# Side-chain replacements in a minibinder against a SPOR domain-containing protein

The starting design was a 79-residue minibinder that laid its second and third helices against a mostly helical surface of its target, a SPOR domain-containing protein from Muribaculaceae. All structures and binding effects described here were computed, not observed.

Starting design: MSLRERIEAALREVEEFRRRYPDDEDLRHLAEVARGAVEAAGDPEEARRRLRLFKVALENLFGYNRITRELAARIRGYI

Target: MFAAGALLLLSGCDFFRVLAGRPTGDELGELSAKREAALERLEAERLAQQDDSVRRAGLAEAWVSDSVCVREAMESGRAVFKRISDLKVRPSEVPDCRFCLMMGYFNNRANAERLFARISSDGHSPMLVPFESGATGVALFPSSSAAEILGKIDEVRGKDYFPPDFWIVWNTQKYN

Backbone model:
Amino acid sequence: MFAAGALLLLSGCDFFRVLAGRPTGDELGELSAKREAALERLEAERLAQQDDSVRRAGLAEAWVSDSVCVREAMESGRAVFKRISDLKVRPSEVPDCRFCLMMGYFNNRANAERLFARISSDGHSPMLVPFESGATGVALFPSSSAAEILGKIDEVRGKDYFPPDFWIVWNTQKYN
Amino acid sequence: MSLRERIEAALREVEEFRRRYPDDEDLRHLAEVARGAVEAAGDPEEARRRLRLFKVALENLFGYNRITRELAARIRGYI
């Protein structure tokens, strides 16, 4: 009667199959490490997305705040703002800033260079801005907000070289 | 309309205008403000704050940019 012996042998084999079907200690350690690494990567991705959302929200708020400040300044006659998209200037030639004060616009570059030298001798750091027309602008006070540039104008408002027809460049592409 | 539905409708309208005027920076910025409000939907106070930012931006541009003036006229009824 082979049934009892076969059952015993099958019981022993089933026992080994149950044990053999379980991961080894090394396999459990590797699976746990891969799971932990995957969870760490997912958390890092979540935090990066959260940081990007906060950054974009801050840029959007800055743009809205500047837009309001610009409109109020223009309506009150305090300053004229001109958007970079409305100017005939190569994007690569625009100062790397949201705002700058245009102190002069000259068809003759030598006149722009004279104003540049005068402002420089007064301790400021002007910039020459070439326009597609061939004119040269003299810019001052690269600024990150409308409130900042409006405040900085007072540093030069009383100077003999300060033009009554000054205007402010607004680079709306600098909210990225 | 719920707050979320109003924000999503506003964003869809902005994106429709952006397809017609792909180089308009005001439309791009308006879309970012609206998208920020959608992303804040799980925090109703923040979503309301961002919707207020969108309304301020839209009203500020009304007499300033012809394209956003047309957009404002289109969506004022539901934001």

Binder H29, V33, L53, V56 and A57 covered a target patch formed by E61, W63 and V64. Around it, binder D26 formed a salt bridge with target R83, binder E32 and E39 with target R56, and binder R49 with target E61. Toward the end of helix 3, binder N60 lay against target S67, V68 and R71, while binder Y64 hydrogen-bonded to target R83.

Each mutant was compared with the parent sequence, meaning the best design up to that point.

## 1. A57G+Y64F

A57G+Y64F produced much weaker predicted binding, and the parent sequence was kept. Without its methyl group, binder residue 57 only grazed target W63 and V64. Binder F64, lacking the hydroxyl, gave up target R83 and leaned on target M74. Either loss could have mattered, as could glycine's tendency to destabilize helices.

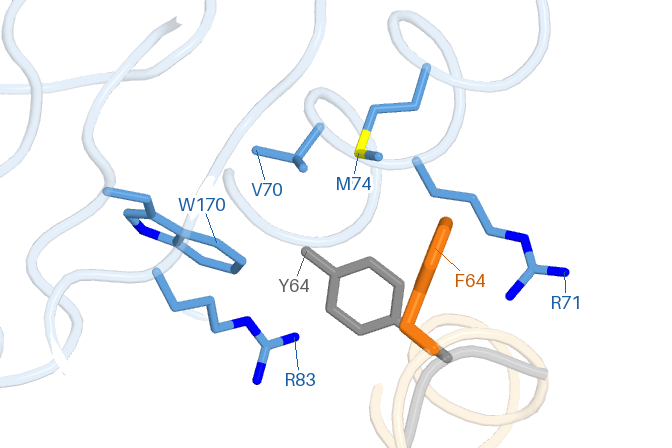
Binder Y64F among target V70, R71, M74, R83 and W170, with the old side chain gray, the new one orange and the target's residues blue. The close-ups each come from a single predicted structure, whose polar contacts are dashed; the description keeps to bonds found in a majority of the models.

## 2. E25Q+N60E

The E25Q+N60E mutant's modelled grip on the target was far looser than before, and it was dropped. Binder Q25 moved against target T172 and Q173. Binder E60 gained a salt bridge to target R71 but lost asparagine's hydrogen bond to the target S67 backbone. Confining a carboxylate beside target V68 may have been costly, though the two replacements were not separated.

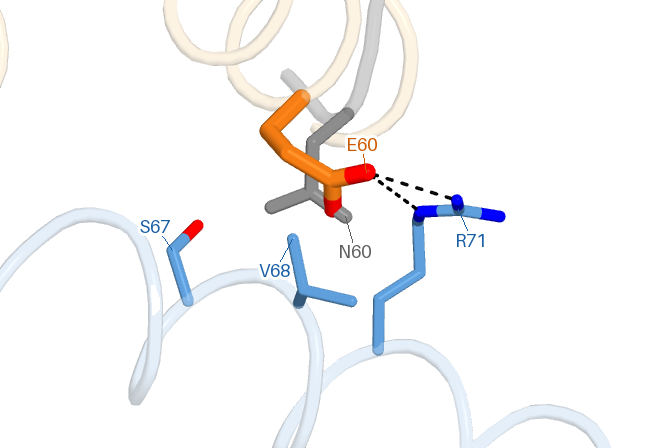
Binder N60E beside target S67, V68 and R71.

## 3. L53A+L61I

The binder was changed by L53A+L61I, and severe impairment of binding was predicted. The mutant, which could not be placed reliably on the target, was discarded. In the parent sequence, binder L53 had rested on target E61, while binder L61 had only brushed target W63 and R83. Shortening one leucine and introducing β-branching at the other may have disturbed the fit of helix 3.

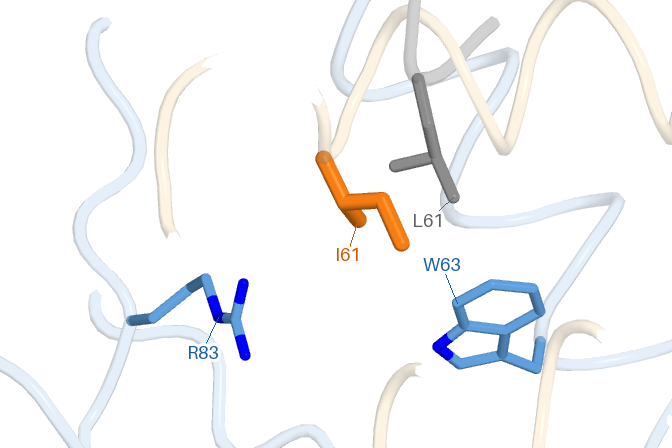
Binder L61I with target W63 and R83.

## 4. D26Q

D26Q gave weaker computed binding and was not retained. Binder D26 in helix 2 had paired with target R83, whereas neutral glutamine made only glancing contact with that arginine and target W63. The negative charge therefore seemed to be what made this position useful.

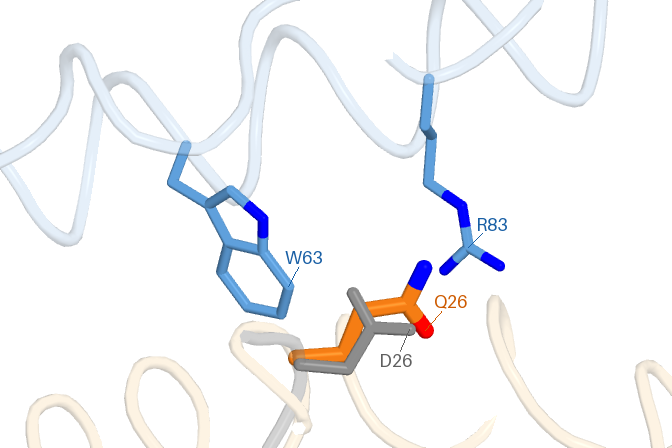
Binder D26Q with target W63 and R83.

## 5. N60H

The N60H mutant's predicted hold was looser than that of the parent sequence, which stayed in place. Binder H60 still touched target V68, and its backbone hydrogen-bonded to target R71, but the contacts with target S67 disappeared. The ring was probably too bulky for this close approach between helices.

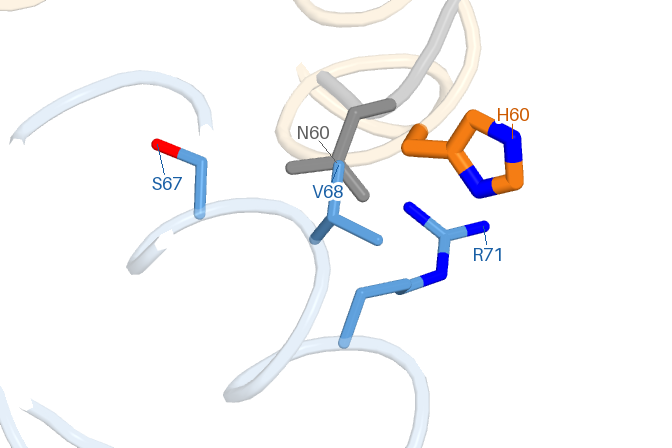
Binder N60H beside target S67, V68 and R71.

## 6. G36I

G36I was predicted to enhance binding, and this mutant became the parent sequence. Binder G36 in helix 2 had made no lasting contact, but isoleucine reached target R56 and A57. Binder L53 also gained contact with target V64, although binder H29 lost its hydrogen bond to target W63. Filling the gap with a side chain that could lie along the arginine's aliphatic stem plausibly outweighed that loss.

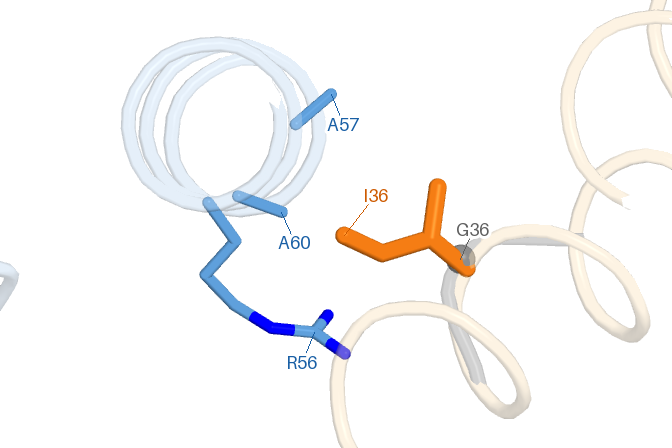
Binder G36I facing target R56, A57 and A60.

## 7. D26R+L53F

D26R+L53F produced far weaker predicted binding and was set aside. No dependable bound arrangement emerged, so the new contacts were unknown. Arginine at binder position 26 would be expected to repel target R83, the aspartate's former partner. Phenylalanine might also have crowded target E61 and V64, where binder L53 had fitted.

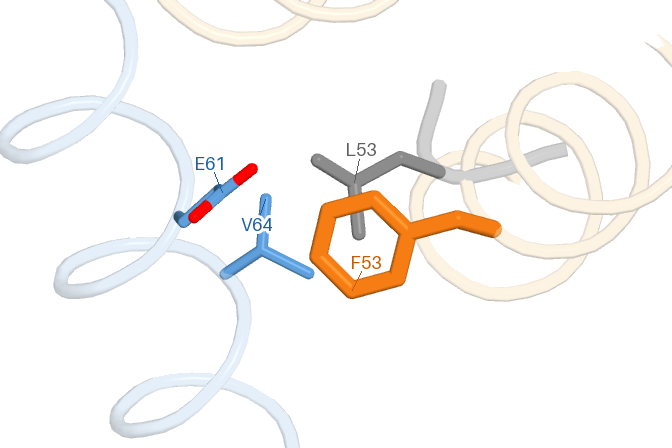
Binder L53F with target E61 and V64.

## 8. I36W+R49H

The I36W+R49H mutant's computed grip was looser than before, and the parent sequence stood. Binder W36 shifted away from target R56 to lie against target A57 and E61. Binder H49 no longer reached target E61, and binder R50 lost its salt bridge to that glutamate too. Excess bulk, lost charge pairing or both could have been responsible.

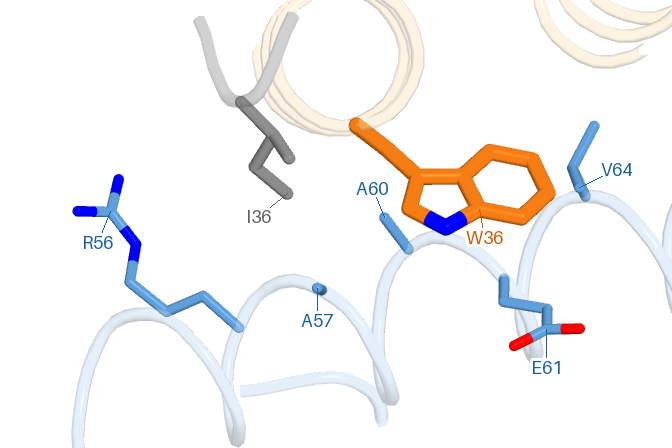
Binder I36W with target R56, A57, A60, E61 and V64.

## 9. N60A

With N60A, modelled binding improved, and the replacement was carried forward alongside G36I. Binder A60 kept contact with target S67 and V68 despite losing the hydrogen bonds to target S67 and R71. Elsewhere, binder E25 gained a hydrogen bond to target Q173. A small, helix-favoring side chain apparently suited this spot better than the larger polar ones.

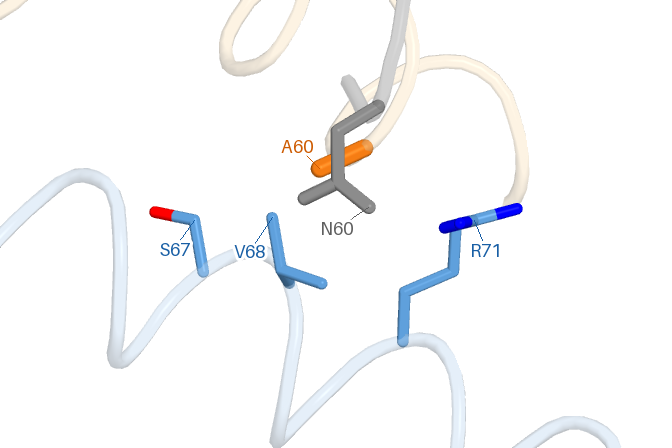
Binder N60A beside target S67, V68 and R71.

## 10. R28A

R28A left predicted binding essentially unaltered and was not adopted. Binder R28 had hydrogen-bonded to target N176, the last residue of the chain, and alanine made no persistent contact. A bond to a flexible terminus probably contributed little.

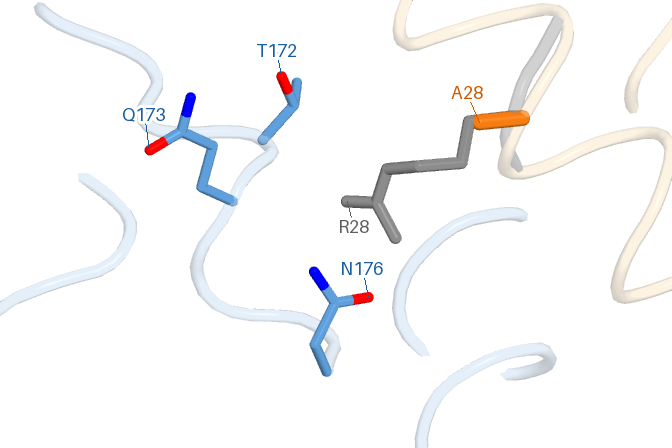
Binder R28A near target T172, Q173 and N176.

## 11. I36T

The I36T mutant's modelled grip was neither appreciably tighter nor looser, so isoleucine stayed. Binder residue 36 exchanged contact with target R56 for contact with target A57, and binder E39 regained a hydrogen bond to target S53. Threonine is also β-branched, which suggested that a modest, uncharged side chain was enough here.

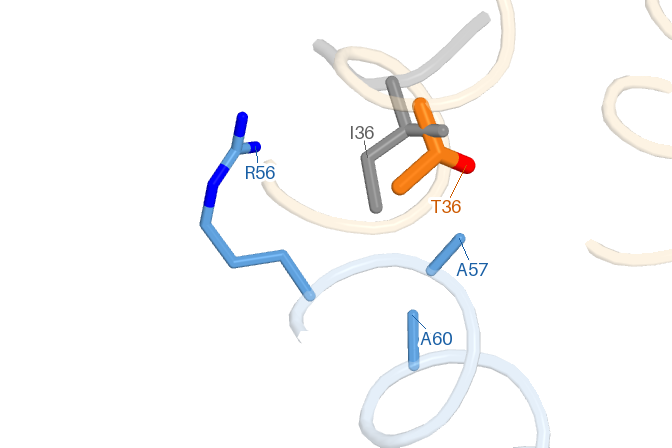
Binder I36T facing target R56, A57 and A60.

## 12. A60G+Y64W

A60G+Y64W impaired computed binding, and neither replacement was kept. Binder G60 lost alanine's contacts with target S67 and V68. Binder W64 spread across target V70, M74, F81 and R83 but lacked tyrosine's hydrogen bond to that arginine. The broader aromatic contact apparently failed to offset the losses, and glycine may also have loosened the helix.

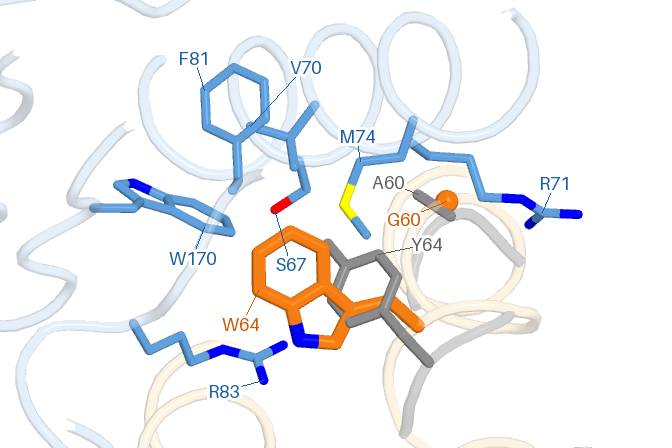
Binder A60G+Y64W among target S67, V70, R71, M74, F81, R83 and W170.

## 13. V56E

V56E produced about the same predicted binding, leaving the parent sequence unchanged. Binder V56 had rested against target V64, whereas glutamate only skimmed target V64 and V68. Binder L53 picked up contact with target V64, perhaps compensating.

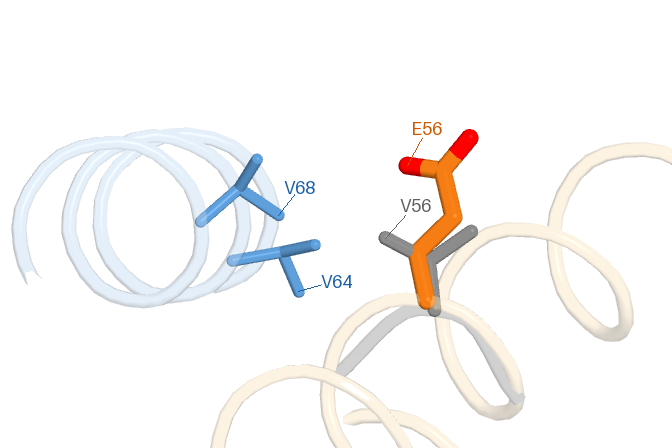
Binder V56E with target V64 and V68.

## 14. H29N

The H29N mutant was expected to hold the target about as tightly as before and was not taken further. Binder N29 lost histidine's contact with target Y175 but still lay against target W63 and hydrogen-bonded to the target T172 backbone. Those shared interactions seemed to matter more than the ring itself.

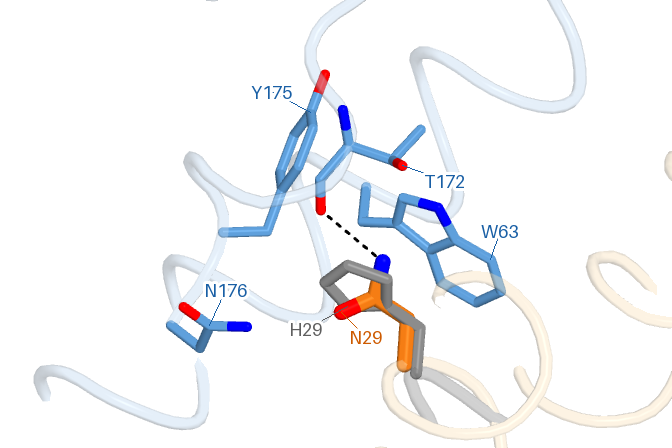
Binder H29N with target W63, T172, Y175 and N176.

## 15. L30Y

L30Y was followed by a decline in modelled binding, so leucine remained. Both side chains at this binder position in helix 2 touched target W63, and the mutant even added contacts elsewhere, including one between binder D26 and that tryptophan. The contacts did not explain the decline.

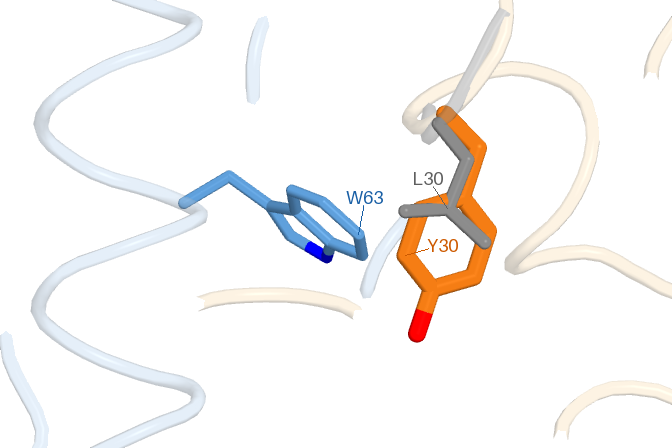
Binder L30Y beside target W63.

## 16. E25D+Y64D

E25D+Y64D produced tighter predicted binding and became the parent sequence, retaining G36I and N60A. Binder D25 lost glutamate's hydrogen bond to target Q173 but sat against target T172 and Q173. Binder D64 traded tyrosine's ring contacts and hydrogen bond for salt bridges with target R71 and R83. A carboxylate between arginines offered a plausible explanation, although neither replacement was tested alone.

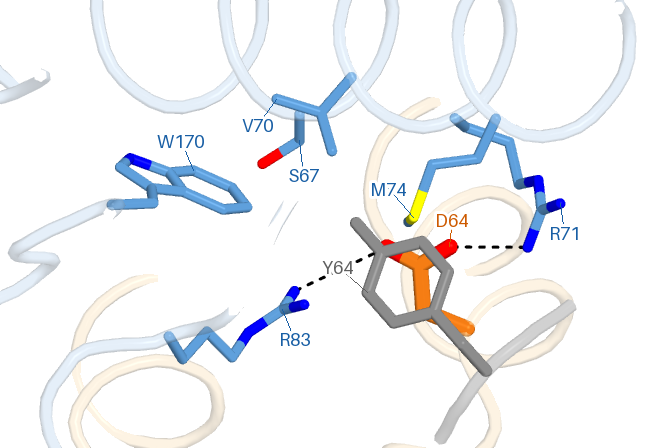
Binder Y64D among target S67, V70, R71, M74, R83 and W170.

## 17. I36E

The I36E mutant's computed grip was far looser than before, and it was rejected. Binder E36 kept contact with target R56 and added a salt bridge to it, but binder D64 lost its bridge to target R83. Binder E32 and E39 already served target R56, so another carboxylate may have crowded like charges together while shedding water at a cost.

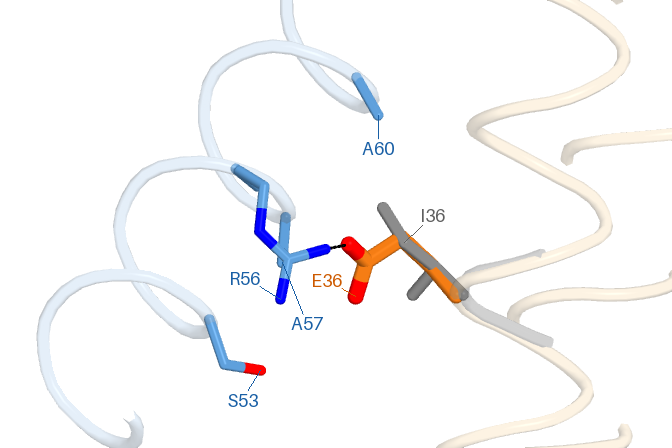
Binder I36E with target S53, R56, A57 and A60.

## 18. R49K

R49K had no clear net effect on predicted binding, and arginine was retained. Binder K49 made only faint contact with target E61, losing the salt bridge. That bridge seemed dispensable, perhaps because neighboring binder R50 could pair with the same glutamate.

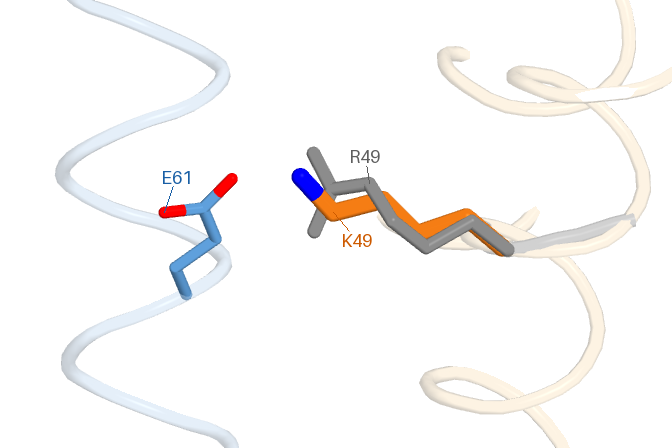
Binder R49K near target E61.

## The final design and what the target favored

The best design was mutant 16, carrying E25D+G36I+N60A+Y64D. It was predicted to bind far better than the starting design, and its interface was modelled with confidence.

Final sequence: MSLRERIEAALREVEEFRRRYPDDDDLRHLAEVARIAVEAAGDPEEARRRLRLFKVALEALFGDNRITRELAARIRGYI

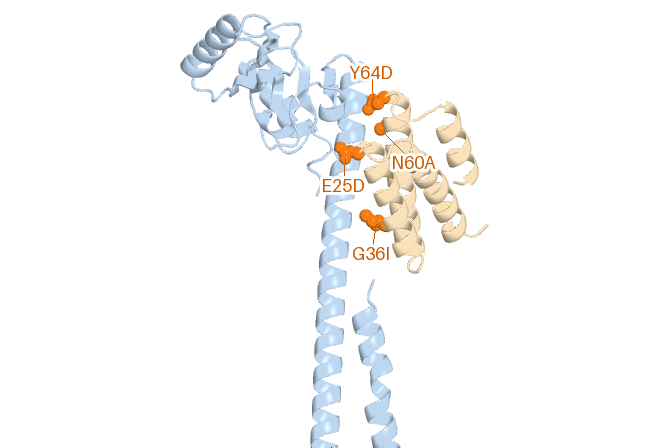
The whole final complex, with the target pale blue, the binder pale orange and the side chains that differ from the start as orange spheres.

The predictions favored a compact, largely nonpolar center over target W63 and V64, supplied by binder V33, L53, A57 and L61, with histidine or asparagine at binder position 29 bonding to the target T172 backbone. Binder position 36 did best with isoleucine or threonine near target R56 and A57, and position 60 with alanine against target S67.

Around that center, the models favored acidic partners for the target's arginines: binder D26 for R83, binder E32 and E39 for R56, and binder D64 for R71 and R83, the last supported only in combination with E25D. Binder positions 28, 49 and 56 tolerated the single replacements tried.

The predictions argued against removing the negative charge at binder position 26, adding one at 36, or placing tyrosine at 30 or histidine at 60. Paired replacements also cast doubt on glycine at binder positions 57 and 60 and on resizing binder L53. An added salt bridge was no guarantee of better predicted binding, since the mutants that gained one at binder position 36 or 60 both fared far worse.